# Nanobody edits at the surface of KapB

The target was KapB, a bacterial protein of the sporulation phosphorelay system. Its binding site combined a largely hydrophobic patch of strand and loop residues with a neighbouring acidic helix. All structures and binding effects described here were computed, and none was measured.

Target sequence: MHVEFIQAKYKTGVYIGELLEKRESEQKGLMKVLAVVKHPTQGDLHQPKQSDVAYFHQRKALAEFEKTWVPLATVTLYKGEVPSYKDSLKTAWQEKYDQLSTKQTPFAQLSIQHLKELRTEYGI

Starting nanobody: QLQLVESGGGLVQAGGSMRLSCAASRNIVFYSLGWHRQAPGKQRELVAKISGTSTDYADSVKGRFTISRDNTKNTVYLQMNSLKVEDTAVYYCAAQFVNSERIYWGQGTQVTVSS

Predicted complex (target, then binder):
Amino acid sequence: MHVEFIQAKYKTGVYIGELLEKRESEQKGLMKVLAVVKHPTQGDLHQPKQSDVAYFHQRKALAEFEKTWVPLATVTLYKGEVPSYKDSLKTAWQEKYDQLSTKQTPFAQLSIQHLKELRTEYGI
Amino acid sequence: QLQLVESGGGLVQAGGSMRLSCAASRNIVFYSLGWHRQAPGKQRELVAKISGTSTDYADSVKGRFTISRDNTKNTVYLQMNSLKVEDTAVYYCAAQFVNSERIYWGQGTQVTVSS
């Protein structure tokens, strides 16, 4: 069976999912999440890579089967294997953690703290 | 950290075959995987790479070596046929996450091809 999936970005996270609906006039698509490719970046979207902000936001990955509207500009056809949601989340979390662990900035340190809390919440 | 463990190396006669395996410590679906080698006194060189279903090979091994992956076992393979003395090297497994500059390396496995 050749099931067609999409890859799309929601904020700073990247996901594999099913495209359920397309609204060309609004340039958005409704995605049902199947896997996490890249875990969201922690912190303030308007002040990226900064730790000295009024609120340093903890940002969870979208949940399995969560339906969310994504910008069509970020949507591409995905032809690869789709791993289980749990495996994908664990991998995406670990890759983000590894990336930050090579840096010695206050932003990286605070991001790691939030990622560790999220690991517990995800149960991974 | 992603851990990569190579196996399958050793001594083989020229003209023979050998299969290398590389087991990864986590799911590899979103990784590009490859084999590199380093002969004594030479720089490490790419031998074979697999990204999804796309493969690429060094000219010196085309037609003789085949890279493959088994995502259910988190393992990548290098099948080496028609081996030559020039193939003698330490072979390293490498993995790179999609759109990342970070490359993870195994510790390597020795392949020695005797005449």

Residues are numbered sequentially along each chain, without an antibody scheme, and belong to the nanobody unless assigned to the target. Initially, CDR1 spanned the site, with F30 on the hydrophobic patch and R26 and Y31 against the helix. CDR3 also met the helix, through F97 and Y104. Each variant was made from the template, the best design so far, and compared with it. Edits were carried forward only where stated.

(1) N99D, in CDR3, left the ranking about the same. A hydrogen bond from the N99 backbone to target K38 gave way to a salt bridge with that lysine, apparently an even trade.

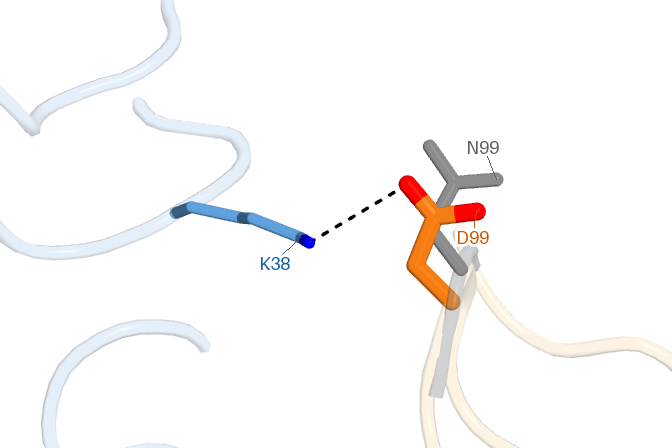
N99D beside target K38, with the old side chain gray, the new one orange and target residues blue. The close-ups each come from a single predicted structure, whose polar contacts are dashed; the text goes by what most predictions agree on, which may be fewer bonds.

(2) F97Y, in CDR3, strengthened the modelled interaction and entered the template. Phenylalanine had rested against target K38 and E95. Tyrosine lay against target V37, T91 and E95 and hydrogen-bonded to the V37 backbone, while R26 gained a hydrogen bond to target Q94. The added hydroxyl probably anchored the ring between strand and helix.

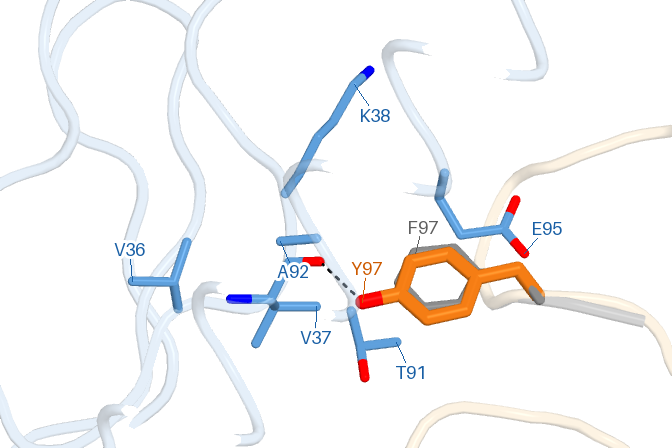
F97Y among target V37, K38, T91 and E95.

(3) V29Q, in CDR1, ranked far worse. Valine had packed against target E81 and P83. Glutamine kept the proline contact and hydrogen-bonded to target Y78 and the E81 backbone, but R26 lost its hydrogen bond to target Q94, F30 left target Y78, and Y31 left target T91. Accommodating the longer side chain may have unsettled the loop.

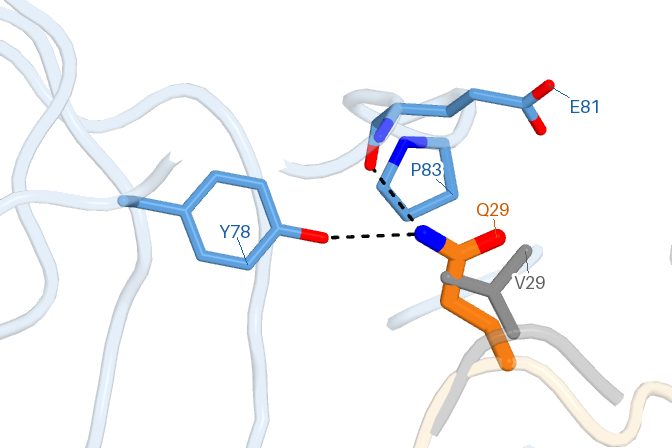
V29Q with target Y78, E81 and P83.

(4) F30L in CDR1 and E101S in CDR3 together ranked better, giving a new template. Leucine stayed on target V37 and P83 but lacked the ring's reach to target I16 and Y78. Position 101 had no persistent contact before or after, so the contacts did not explain the gain. Removing a negative charge may have helped near an acidic site.

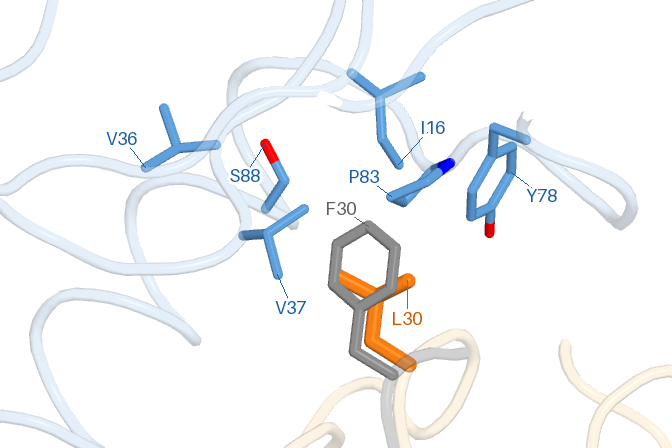
F30L with target I16, V37, Y78 and P83.

(5) L30F, Y97G and Y104F made the modelled interaction far weaker, and the nanobody could not be placed reliably. Glycine removed the ring that had joined target V37 to the helix, and F104 lacked the hydroxyl for hydrogen bonding to target E95 and D98. Either loss could have contributed.

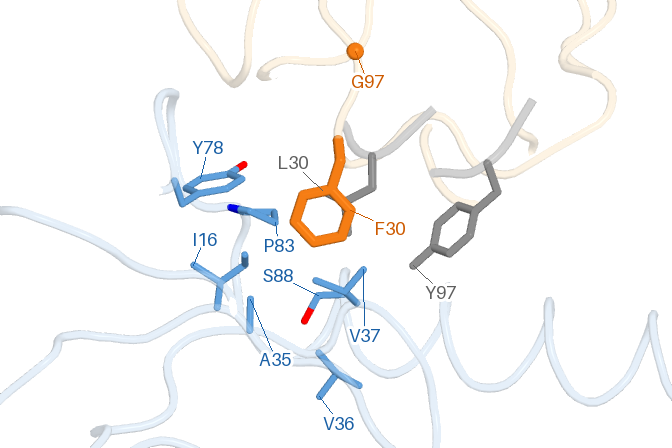
L30F and Y97G near target I16, V37, Y78 and P83.

(6) The CDR3 edits Y97F, R102D and Y104R ranked far worse, with no dependable binding geometry. The hydroxyl directed at the target V37 backbone was gone, and an acid replaced an arginine that had grazed target D98, Q99 and T102. Charge repulsion was plausible, but the edits' effects could not be separated.

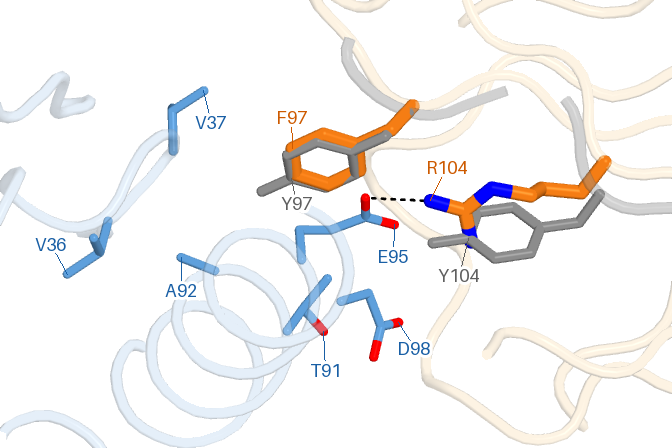
Y97F and Y104R near target V37, E95 and D98.

(7) With L30H, Y97Q and R102S, the modelled interaction weakened greatly, and the arrangement of the complex was uncertain. Both L30 and Y97 had packed against target V37, and their more polar replacements probably suited that nonpolar surface poorly.

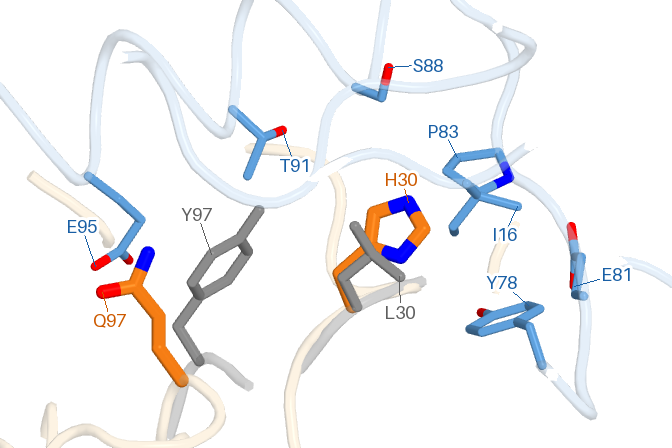
L30H and Y97Q, superimposed on the template's pose, near target Y78, P83, T91 and E95.

(8) V29T, R102L and Y104R produced no clear change in rank. Threonine, branched like valine and similar in size, preserved the packing against target E81 and P83. R104 replaced the tyrosine's hydrogen bonds to target E95 and D98 with salt bridges, while L102 made no lasting contact. Gains and losses may have cancelled.

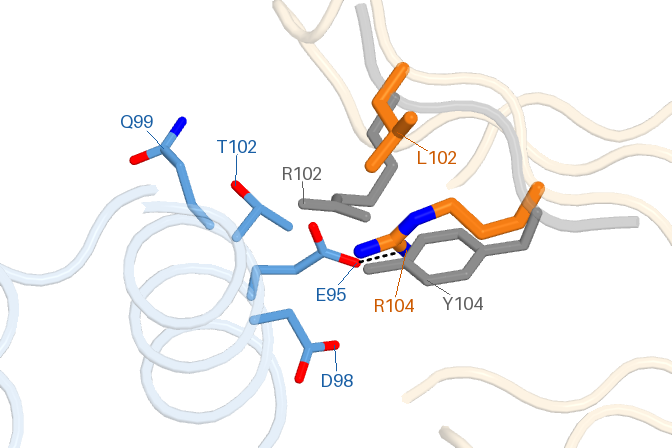
Y104R and R102L with target E95, D98, Q99 and T102.

(9) N27K in CDR1, combined with R102H and Y104N, ranked worse. K27 touched target D87 as asparagine had, without forming a salt bridge. Neither H102 nor N104 engaged the target steadily, and Y31 lost its contact with target T91. Asparagine at 104 was probably too short to reach the acidic helix.

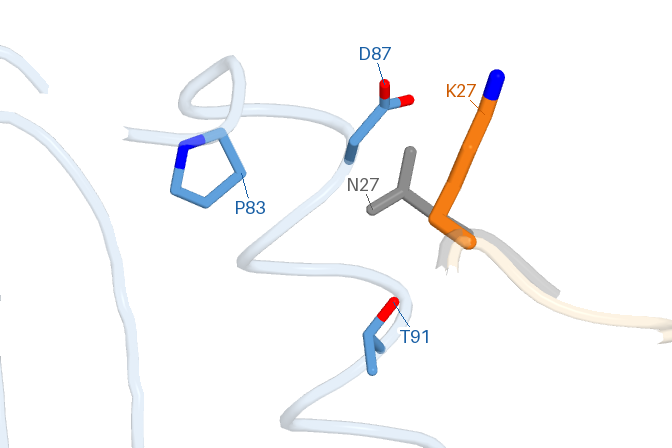
N27K with target P83, D87 and T91.

(10) Y97I and Y104K sharply weakened the modelled interaction and left its geometry unresolved. Lysine could in principle pair with target E95 or D98, but isoleucine could not reproduce the tyrosine's hydrogen bond to target V37, making position 97 the likelier cause.

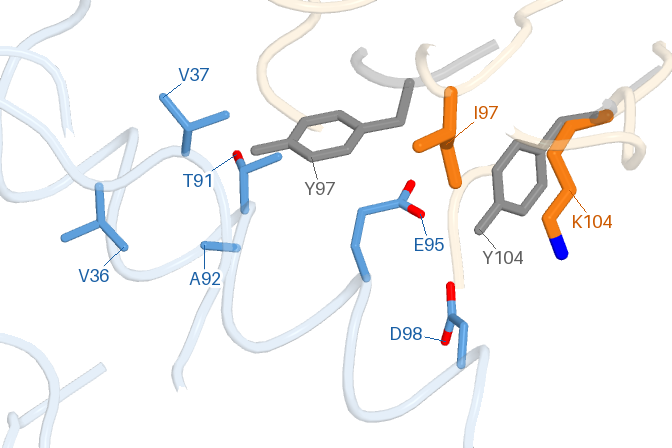
Y97I and Y104K near target V37, T91, E95 and D98.

(11) L30W ranked far worse. Tryptophan extended the leucine's footprint to target I16, V36, Y78, S88 and T91 and hydrogen-bonded to the V36 backbone, while the N99 backbone bonded to target K38. However, R26 lost its hydrogen bond to target Q94, and N27 and V29 came away from target D87 and E81, respectively. The bulky indole seemed to gain its contacts at the expense of the rest of CDR1.

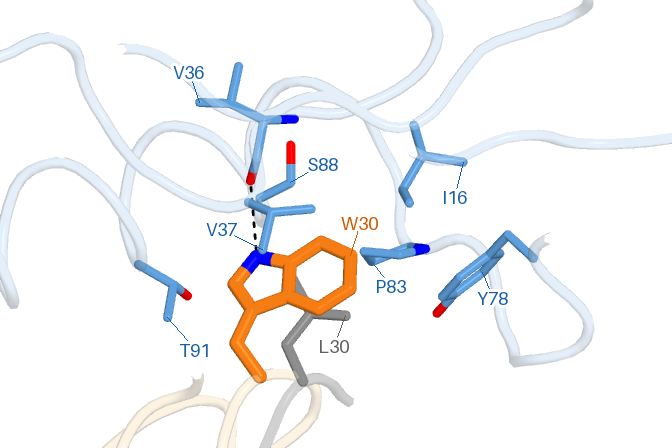
L30W among target I16, V36, V37, Y78, S88 and T91.

(12) L30F alone left the modelled interaction essentially unchanged. The ring regained target I16 and Y78 alongside V37 and P83, so the patch appeared to accept leucine and phenylalanine about equally. This pointed to E101S as the likelier source of the gain in variant 4.

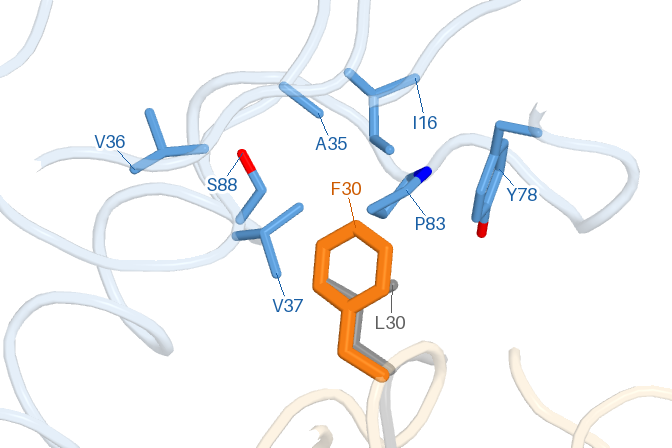
L30F with target I16, V37, Y78 and P83.

(13) A far worse rank followed R26K, L30F and Y97H, and no trustworthy placement emerged. Since L30F alone was tolerated, suspicion fell on the other edits. Lysine kept the charge but lacked the broad guanidinium group of R26, which had engaged target Q94, E95 and D98. Histidine probably could not match the tyrosine's reach to target V37.

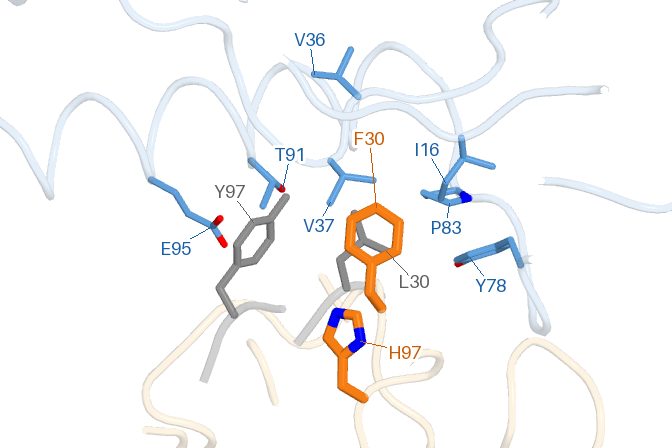
L30F and Y97H near target V37, Y78, T91 and E95.

(14) R102L with Y104R weakened the modelled interaction. Position 102 lost its glancing contact with the helix, and R104 paired only with target E95, whereas tyrosine had also reached target D98. Variant 8 differed only by V29T and had held its rank, suggesting that threonine helped in this setting.

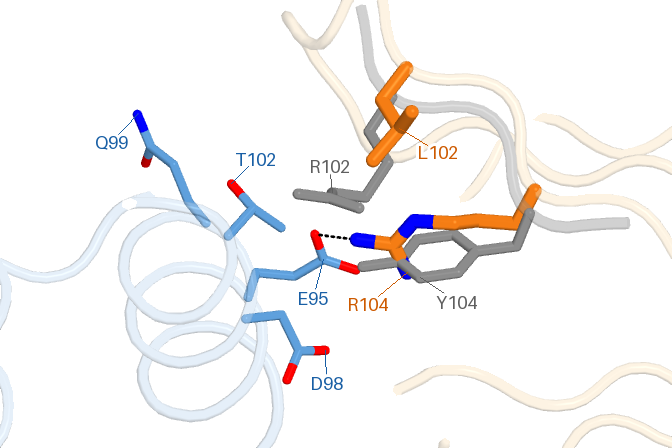
Y104R and R102L beside target E95, D98, Q99 and T102.

(15) V29T, V98I and Y104R ranked better and were carried into the template. T29 retained the packing against target E81 and P83, and R104 formed salt bridges with target E95 and D98. In CDR3, V98 had only brushed target V37, whereas I98 also lightly touched target Q7 and Y78. New hydrogen bonds linked N99 to target Q7 and framework Q1 to the target D98 backbone. The advantage over variant 8 could have come from adding I98, keeping R102, or both.

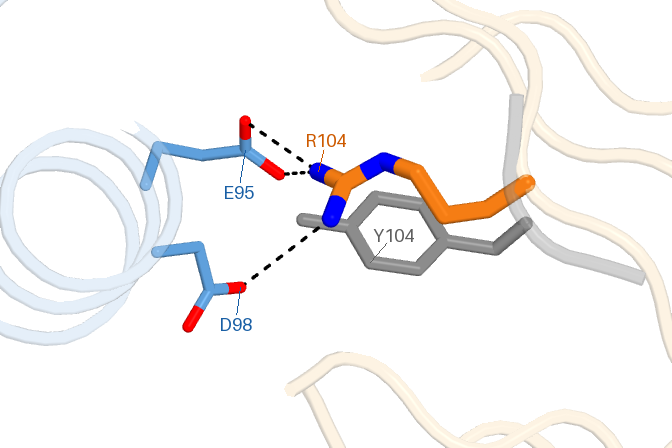
Y104R with target E95 and D98.

(16) Y97F made the modelled interaction much weaker. The ring still lay against target V37, T91 and E95, but its hydrogen bond to the V37 backbone disappeared, as did the links from N99 to target Q7 and from R104 to target D98. Like variant 2, this isolated the hydroxyl, which appeared to help position the wider CDR3 loop.

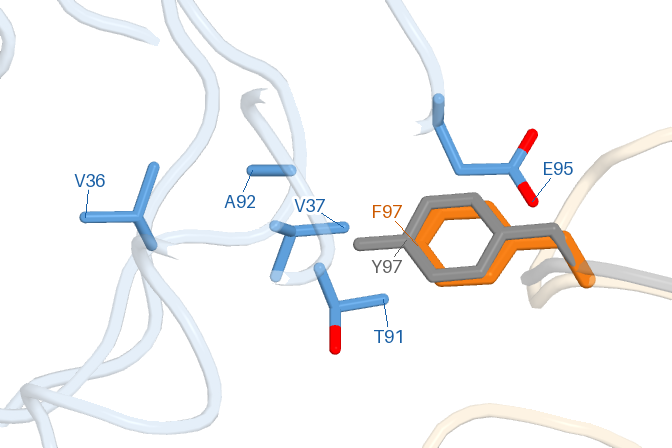
Y97F with target V37, T91 and E95.

(17) R26S, R102E and R104W ranked far worse. Serine gave up the arginine's contacts with target Q94, E95 and D98, and E102 brought a negative charge close to target E95. W104 hydrogen-bonded to target E95 and leaned on target D98 but could not form salt bridges. Q1 also detached from target D98, and L30 from target Y78. Together, the edits probably undid the charge match with the helix.

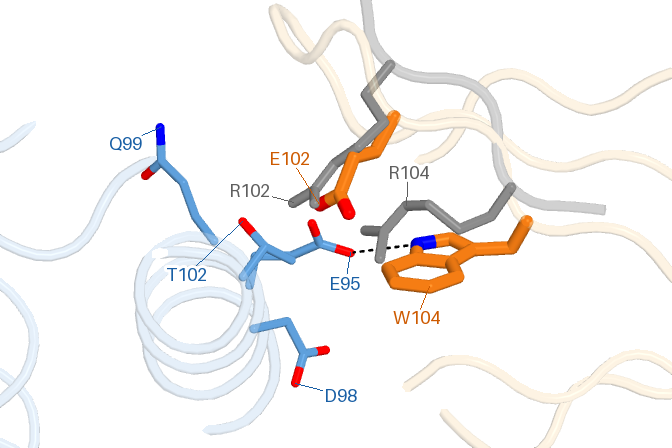
R104W and R102E with target E95, D98, Q99 and T102.

(18) The modelled interaction was far weaker with Y97I. Isoleucine touched only target E95, losing the tyrosine's hold on target V37 and T91. Although I98 settled against target V37, hydrogen bonds from R26 to target Q94 and from N99 to target Q7 were lost, and N27 left target D87. Hydrophobic character alone seemed insufficient at 97.

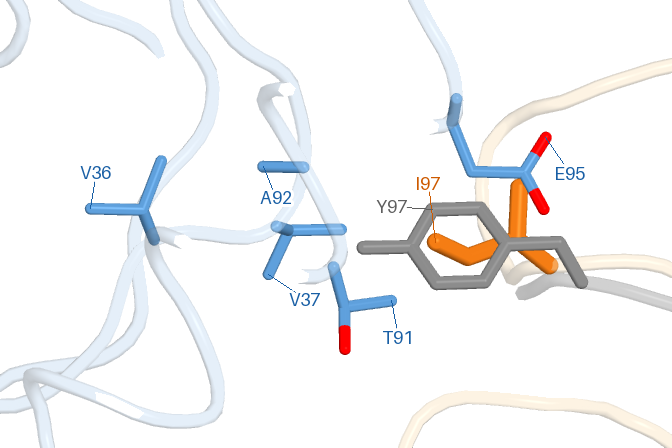
Y97I with target V37, T91 and E95.

(19) L30M, Y31K and Y97N ranked far worse and yielded no reliable model of the complex. Methionine remained hydrophobic, but the other edits removed the aromatic rings lying against target T91 and E95. A positive charge at 31 apparently could not compensate, although no single edit could be held responsible.

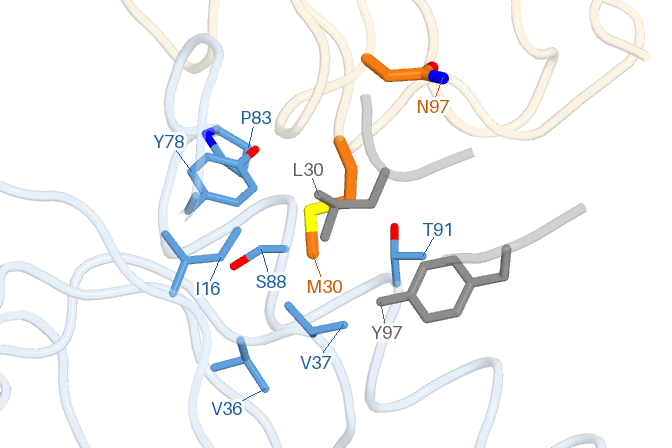
L30M and Y97N near target V37, Y78, P83 and T91.

The best design overall was variant 15, which carried V29T, F30L, F97Y, V98I, E101S and Y104R. It ranked far better than the starting nanobody, and its interface was predicted with confidence.

Final nanobody: QLQLVESGGGLVQAGGSMRLSCAASRNITLYSLGWHRQAPGKQRELVAKISGTSTDYADSVKGRFTISRDNTKNTVYLQMNSLKVEDTAVYYCAAQYINSSRIRWGQGTQVTVSS

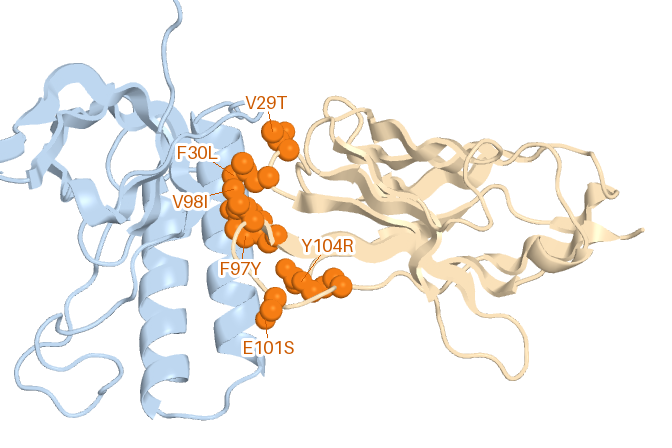
The whole final complex, with the target pale blue, the nanobody pale orange and side chains differing from the start as orange spheres.

The predictions most clearly favored tyrosine at 97, with its ring against target V37, T91 and E95 and its hydroxyl bonded to the V37 backbone. Every variant that replaced it ranked far worse. Around target P83, they favored a compact, branched threonine or valine at 29 and leucine or phenylalanine at 30. Glutamine at 29 and tryptophan at 30 added local contacts but cost neighbouring ones.

Along the acidic helix, the favored design presented R26, Y31 and R104 to the region of target E95 and D98, with R102 nearby, a neutral serine at 101 and isoleucine at 98 toward the strands. These preferences rested on combined edits and were less certain, and tyrosine also served at 104. Overall, the predictions favored long, positively charged or hydrogen-bonding side chains facing the helix, and disfavored combinations that shortened 26 or 104 or placed an acid at 102.